Side-chain swaps in a minibinder against an ABM domain-containing protein

Target, an ABM domain-containing protein: MKIITEIVEFNVEENLSKEEFIEIVNDLELKFHSIQSGFIDTELLYDEKSQKWIMIQHWESIEDLKSASSKMFKDSSTEKFRKALKNQTVKMNIIPQIKSWKL

Starting binder, 82 residues: GEEARLLEAAAERALRRARELARREGFEGVTPEKIKRIVARVFEELAPDLPESQLGLLEARTFSIVAYDVREDEKAAEAAAQ

This is the structural model for those sequences.
């Protein structure tokens, strides 16, 4: 079974500070992702040079990722996050993990 | 919700079209740009009235799923040819 990496990059609406957006993501992680079957973890990154946010997520399977993706659009706990993203800036990639090292 | 059903329908329709394209032109012909165009066309068909403010996330998600599935199709085809 291959671990699936999802990489999402986006800009956030200008009316939100970094701190406000981090709190929105904290809420998303605690209320939504934490209860999704196959969810492993999320990293939230901000690239100062490009001013883009990046989320890196790991899932136990593509099926779990697909199921959570569908539920995200109908779960009220995700609404603040979905509305915080700038519409045309979202890019997503799903990539199977080949190997990892946990030292 | 309605977006969740739309996502599922869009992914299914877009994947079918991407697979048809792969059959006609080979997997090399199924570029990210062509997948994006397929996805955009599918949402124009399924949800012509959807506000643009909601469309970007749905399209990005649909694109990523279709691109993943096409890459898995390609790997399976290569393995079968061995």
């Amino acid at each position: 079974m291959k671990i699936i990496t999802e990489i999402v990059e986006f800009n956030v609406e200008e009316n939100l500070s970094k701190e406000e957006f981090i709190e929105i993501v904290n809420d998303l992680e605690l209320k939504f992702h934490s209860i999704q079957s196959g969810f492993i973890d999320t990293e939230l990154l901000y690239d100062e040079k490009s001013q883009k946010w990046i989320m890196i997520q790991h899932w136990e399977s593509i099926e779990d990722l697909k199921s959570a993706s569908s539920k995200m659009f109908k779960d009220s706990s995700t609404e603040k996050f979905r509305k915080a993203l700038k519409n045309q800036t979202v890019k997503m990639n799903i990539i199977p993990q080949i190997k990892s090292w946990k030292l | 919700g309605e977006e969740a059903r739309l996502l599922e329908a869009a992914a299914e329709r877009a994947l079918r079209r991407a697979r048809e394209l792969a059959r006609r032109e080979g997997f090399e012909g199924v570029t990210p740009e062509k997948i994006k165009r397929i996805v955009a066309r599918v949402f124009e068909e399924l949800a012509p009235d959807l506000p643009e403010s909601q469309l970007g996330l749905l399209e990005a998600r649909t694109f990523s799923i279709v691109a993943y599935d096409v890459r898995e199709d390609e790997k399976a085809a290569e393995a079968a040819a061995q």

The site spans helices and strands of the target. Binder helix 1 lies against a helical stretch bearing target S69, S70, F73 and K74. Binder helix 3 also meets F73, and runs from target R82 and loop residue V90 along strand residues M92 and I94 to a nonpolar patch around I4, I62 and P96.

All structures and binding changes here are computed predictions, not laboratory measurements. Each round makes its swaps in the binder, starting from the best design so far, and is compared with that design.

1. L7Y/E8N alters a leucine resting against target S69 and F73 and a glutamate hydrogen-bonded to target S70. Predicted binding is essentially unchanged, and the starting design stays. Y7 adds contact with S70, while N8 keeps the hydrogen bond but loses its packing there. Small gains and losses may cancel.

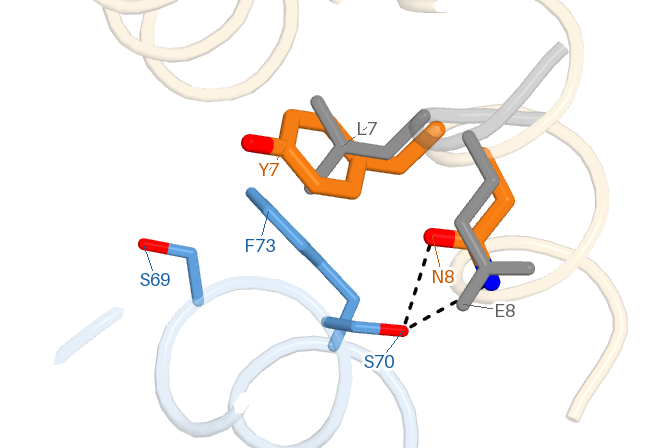
L7Y/E8N beside target S69, S70 and F73, with old side chains gray, new ones orange and target residues blue. Dashes in these pictures mark polar contacts in a single prediction; the discussion ignores those that don't recur across predictions.

2. L7F/F63Y replaces the same leucine and a phenylalanine that grazes target M92. The variant ranks higher and becomes the best design so far. F7 covers target S69, S70 and F73, whereas Y63 remains at the fringe. Aromatic packing against F73 is a plausible cause, although neither swap is tested alone, and tyrosine at position 7 brings no net gain alongside E8N.

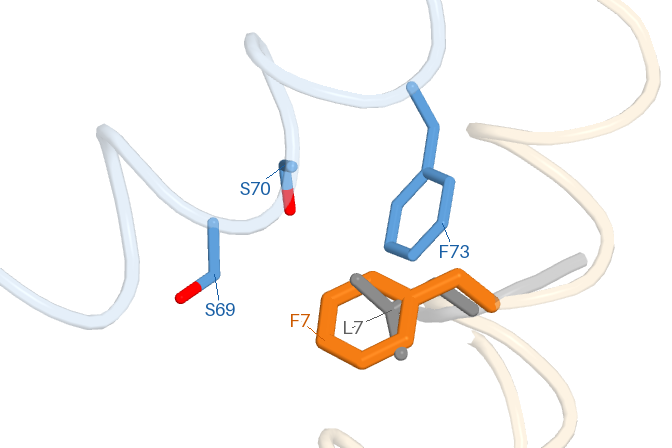
L7F with target S69, S70 and F73.

3. G1Q/S64I changes the first residue, in marginal contact with target K74, and a serine lying against target M92, N93 and I94. The modelled interaction gets weaker, so neither swap is kept. I64 reaches target L65, K66 and S69, but the binder shifts and its E8 loses target S70. The branched side chain may be too bulky for the original fit.

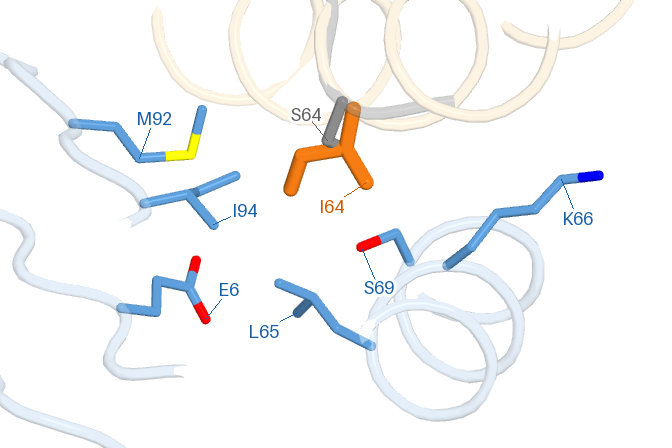
S64I among target L65, K66, S69, M92 and I94, with the old binder laid onto the new pose.

4. S64L/Y68L changes that serine again, with a tyrosine spanning target I4, I62, I94 and P96. Predicted affinity is much lower, and the pair is dropped. L64 meets target L65, M92 and I94, while L68 touches only I62 and K66. Losing the ring's reach across the nonpolar patch probably hurts, and bulk at position 64 may add to the cost.

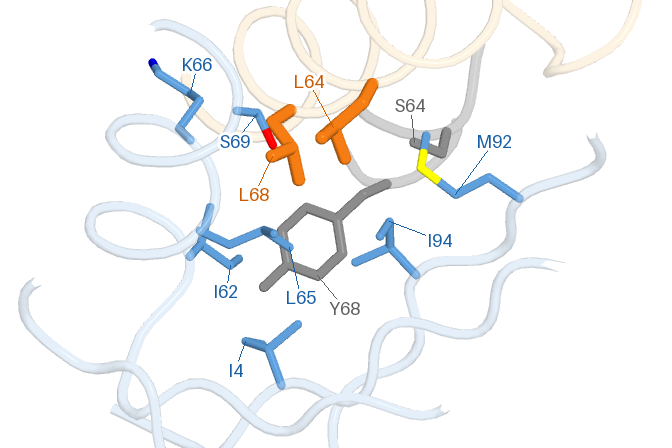
S64L/Y68L near target I4, I62, L65, K66, M92 and I94.

5. A60G/E72Q affects an alanine seated on target V90 and a glutamate salt-bridged to target K2. The modelled interface deteriorates sharply, and both swaps are discarded. G60 only brushes target M92, and Q72 only brushes target P96. The lost methyl contact, the lost charge pair and glycine's tendency to destabilize helices could each contribute.

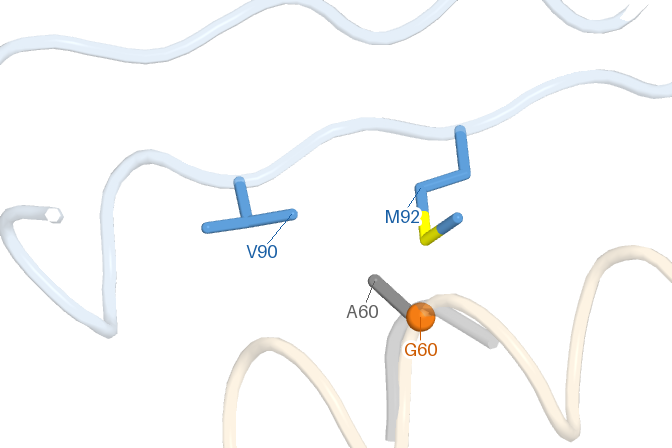
A60G with target V90 and M92.

6. G56N/I65Q replaces a glycine whose backbone hydrogen-bonds to target N87 and an isoleucine against target K66. The ranking hardly moves, so the best design so far stands. N56 hydrogen-bonds to the backbone of target Q88, T89 and V90, and Q65 to target S69. Binder helix 1 meanwhile loses some contacts. New hydrogen bonds may also do little more than repay the cost of displacing water.

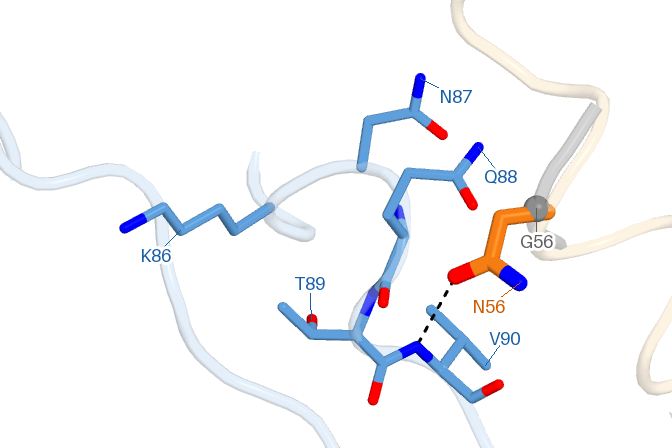
G56N beside target N87, Q88, T89 and V90.

7. G56T/S64I revisits the glycine by target N87 and the serine on target M92, N93 and I94. Predicted binding is far weaker, and the variant is set aside. I64 keeps the serine's partners and T56 bonds to the backbone of target Q88, but binder S53 and L57 lose their backbone hydrogen bonds to N87. Both new side chains are beta-branched, which may strain the helix or crowd its approach.

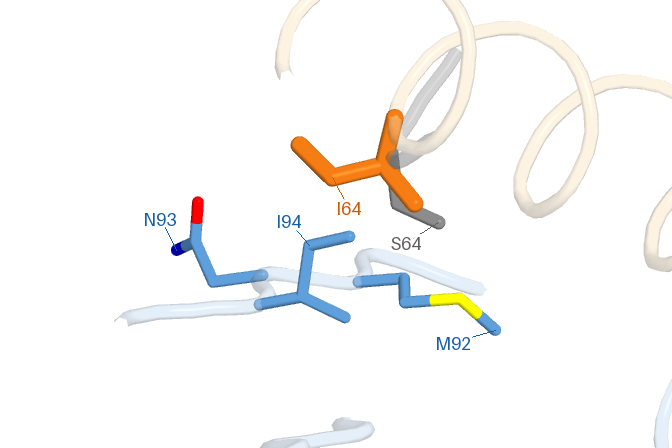
S64I against target M92, N93 and I94.

8. S53Q/A60W changes a serine whose backbone bonds to target N87 and the alanine on target V90. This variant ranks lower and is not retained. Q53 preserves the backbone bond, and W60 spreads over target V90, K91 and M92, hydrogen-bonding to the V90 backbone. Binder G56, however, loses its bond to N87, suggesting that the large ring disturbs the neighbouring fit.

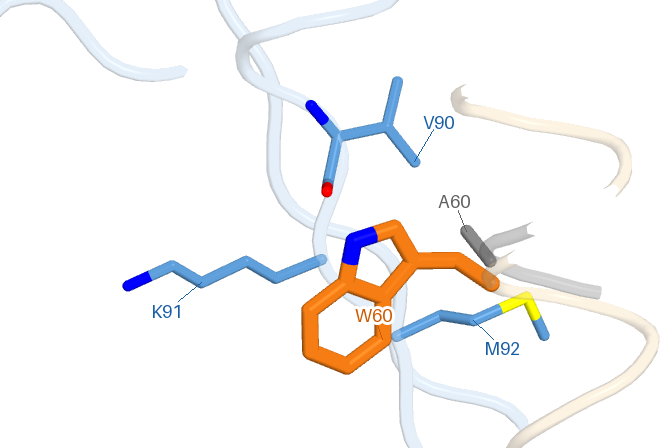
A60W with target V90, K91 and M92.

9. G56S/L58F alters the glycine by target N87 and a leucine touching target F73. Predicted affinity is lower, so both original residues stay. F58 still meets F73 and S56 bonds to the backbone of target Q88. Binder L57 loses its bond to N87, and binder E3 its salt bridge to target R82. Either enlarged side chain could be nudging the binder out of position.

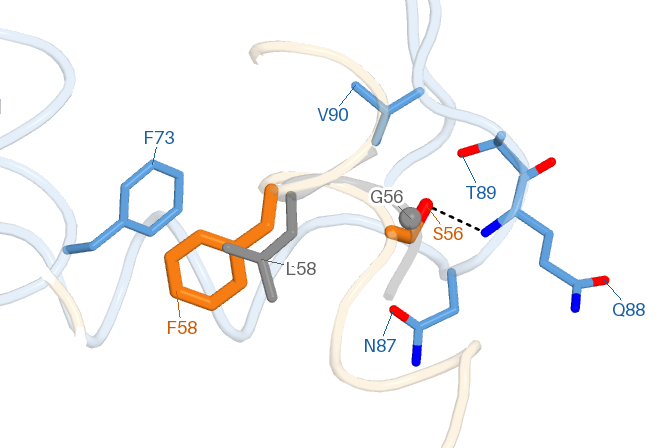
G56S/L58F near target F73, N87, Q88 and V90.

10. Y63V/Y68W replaces a tyrosine skimming target M92 and N93 and the tyrosine on the nonpolar patch. The modelled interaction gets weaker, and the pair is rejected. V63 has no consistent partner, while W68 retains the patch and adds target I95. The contacts do not readily explain the decline, though valine's low helix propensity might.

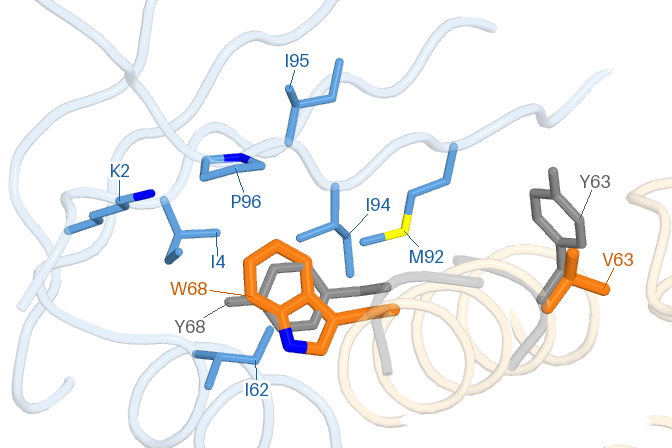
Y63V/Y68W with target I4, I62, M92, I94, I95 and P96.

11. A4Q/S64G changes an alanine against target K74 and the serine on target M92, N93 and I94. The modelled interface improves, and both swaps join the best design so far. Q4 keeps the K74 contact and hydrogen-bonds to target S70, while G64 makes only faint contact. The new bond may supply the gain. Extra room at position 64 could also help, since every variant with a larger residue there ranks lower.

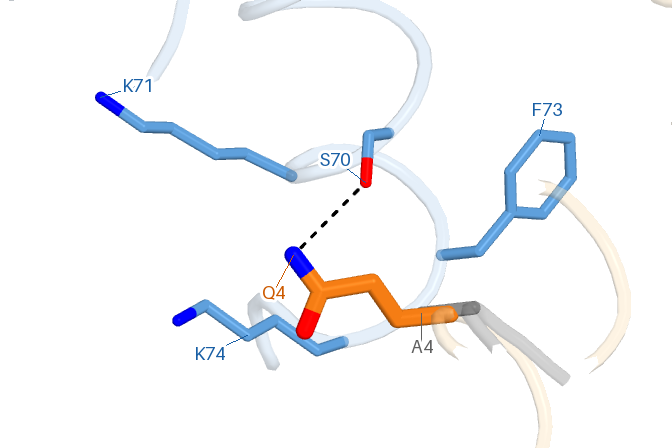
A4Q beside target S70, K71, F73 and K74.

12. D69Q/E72W replaces acidic residues salt-bridged to target K66 and K2, respectively. The variant ranks far lower and goes no further. The binder can no longer be placed reliably, so new contacts cannot be assigned. Charge pairing with these lysines may help to locate helix 3, although the bulky tryptophan could also interfere.

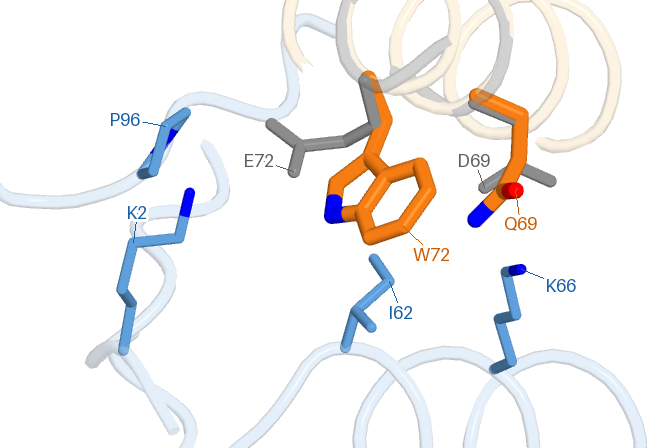
D69Q/E72W near target K2, I62, K66 and P96, with the variant laid onto the earlier design's pose.

13. E3L/R61A changes a glutamate that touches target F73 and pairs with target R82, and an arginine that pairs with target E6, hydrogen-bonds to S69 and lies against M72, F73 and M92. Predicted binding is stronger, and both swaps are carried forward. L3 retains F73, A61 retains F73 and M92, and binder A60 gains target K91. In these largely nonpolar surroundings, burying charge may cost more than the salt bridges return, though the two swaps cannot be separated.

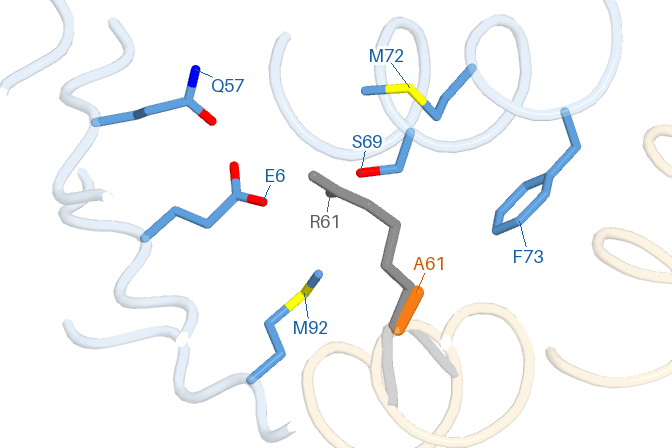
R61A among target E6, S69, M72, F73 and M92.

14. F7M/E8K replaces the ring covering target S69, S70 and F73 and the glutamate bonded to S70. The modelled interface deteriorates, leaving the round 13 design in place. M7 touches S69 and F73 but not S70, and K8 makes no lasting contact. A looser hold on S70 is a likely cause, perhaps compounded by positive charge near the target's lysines.

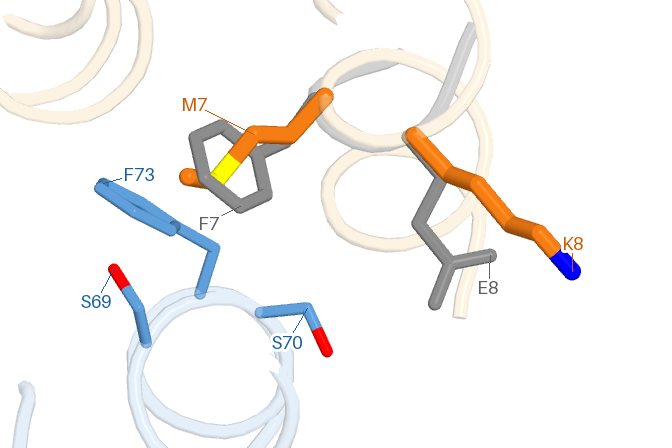
F7M/E8K with target S69, S70 and F73.

15. Q4E/L57F alters the glutamine on target S70 and K74 and a leucine set among target F73, R82 and L85. Predicted affinity stays about level, and neither swap is adopted. E4 trades the S70 hydrogen bond for a salt bridge to K74, and F57 additionally reaches target M72, F81 and V90. There appears to be room for a ring, but the wider contact brings no net benefit in this pairing.

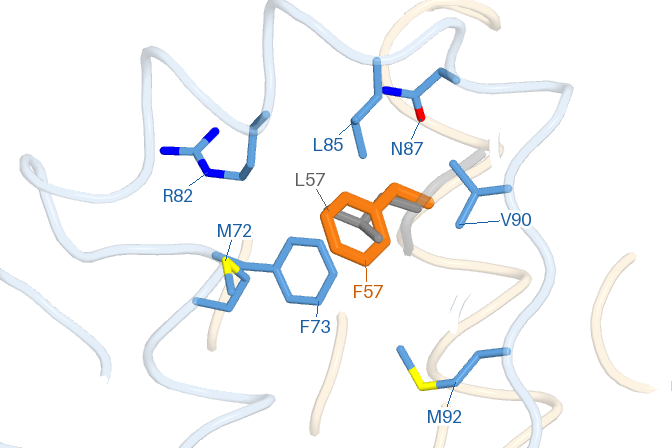
L57F among target M72, F73, R82, L85 and V90.

16. E8D/E72I shortens the glutamate bonded to target S70 and replaces one that now merely grazes target P96. The modelled interaction is much the same, so the best design so far is unchanged. D8 keeps the hydrogen bond, and I72 has no stable partner. Position 72 apparently does not need its charge in this design.

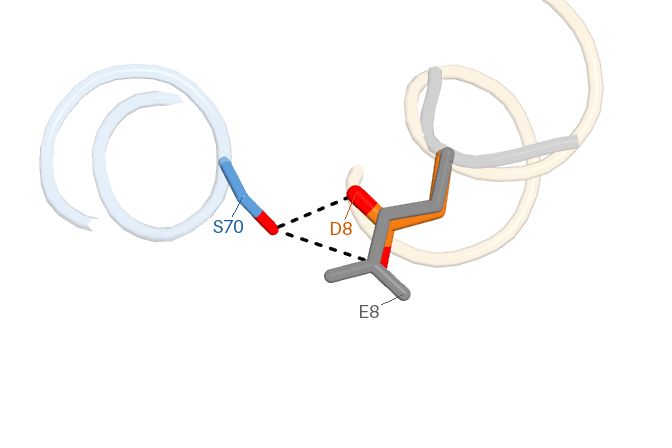
E8D beside target S70.

17. L58H/E72G changes the leucine on target F73 and the same glutamate near target P96. Predicted binding is much weaker, and the swaps are left out. H58 still contacts F73, while G72 does not engage the target. Because isoleucine is tolerated at position 72, the likelier causes are a polar ring against F73, a glycine loosening the helix, or both.

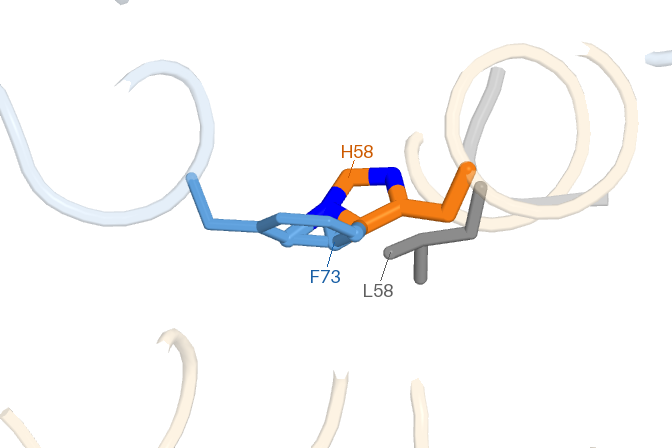
L58H against target F73.

The best design overall comes from round 13. It carries E3L/A4Q/L7F/R61A/F63Y/S64G, ranks far higher than the start and has a confidently predicted interface.

Final binder: GELQRLFEAAAERALRRARELARREGFEGVTPEKIKRIVARVFEELAPDLPESQLGLLEAATYGIVAYDVREDEKAAEAAAQ

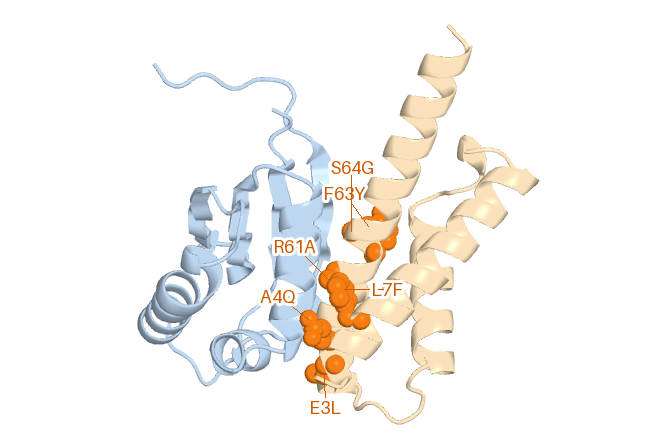
The final complex, with the target pale blue, the binder pale orange and side chains that differ from the start as orange spheres.

Since all swaps come in pairs, preferences at single positions are inferences. The predictions favor nonpolar cover for target F73, supplied by binder L3, F7, L57, L58 and A61, bordered by side chains at positions 4 and 8 that can hydrogen-bond to target S70. Along the target's loop and strand they favor small binder residues, namely G56, A60, A61 and G64, with the backbone at positions 53, 56 and 57 close enough to bond to target N87. Farther along helix 3, they favor tyrosine at 68 on target I4, I62, I94 and P96, and probably an acid at 69 facing target K66.

The predictions argue against bulk at binder position 64, glycine or tryptophan at 60, histidine or phenylalanine at 58, leucine or tryptophan at 68, and giving up the contacts with target S70. Extra contacts alone do not ensure higher predicted affinity: a close, largely nonpolar fit that preserves the bordering hydrogen bonds appears to matter more.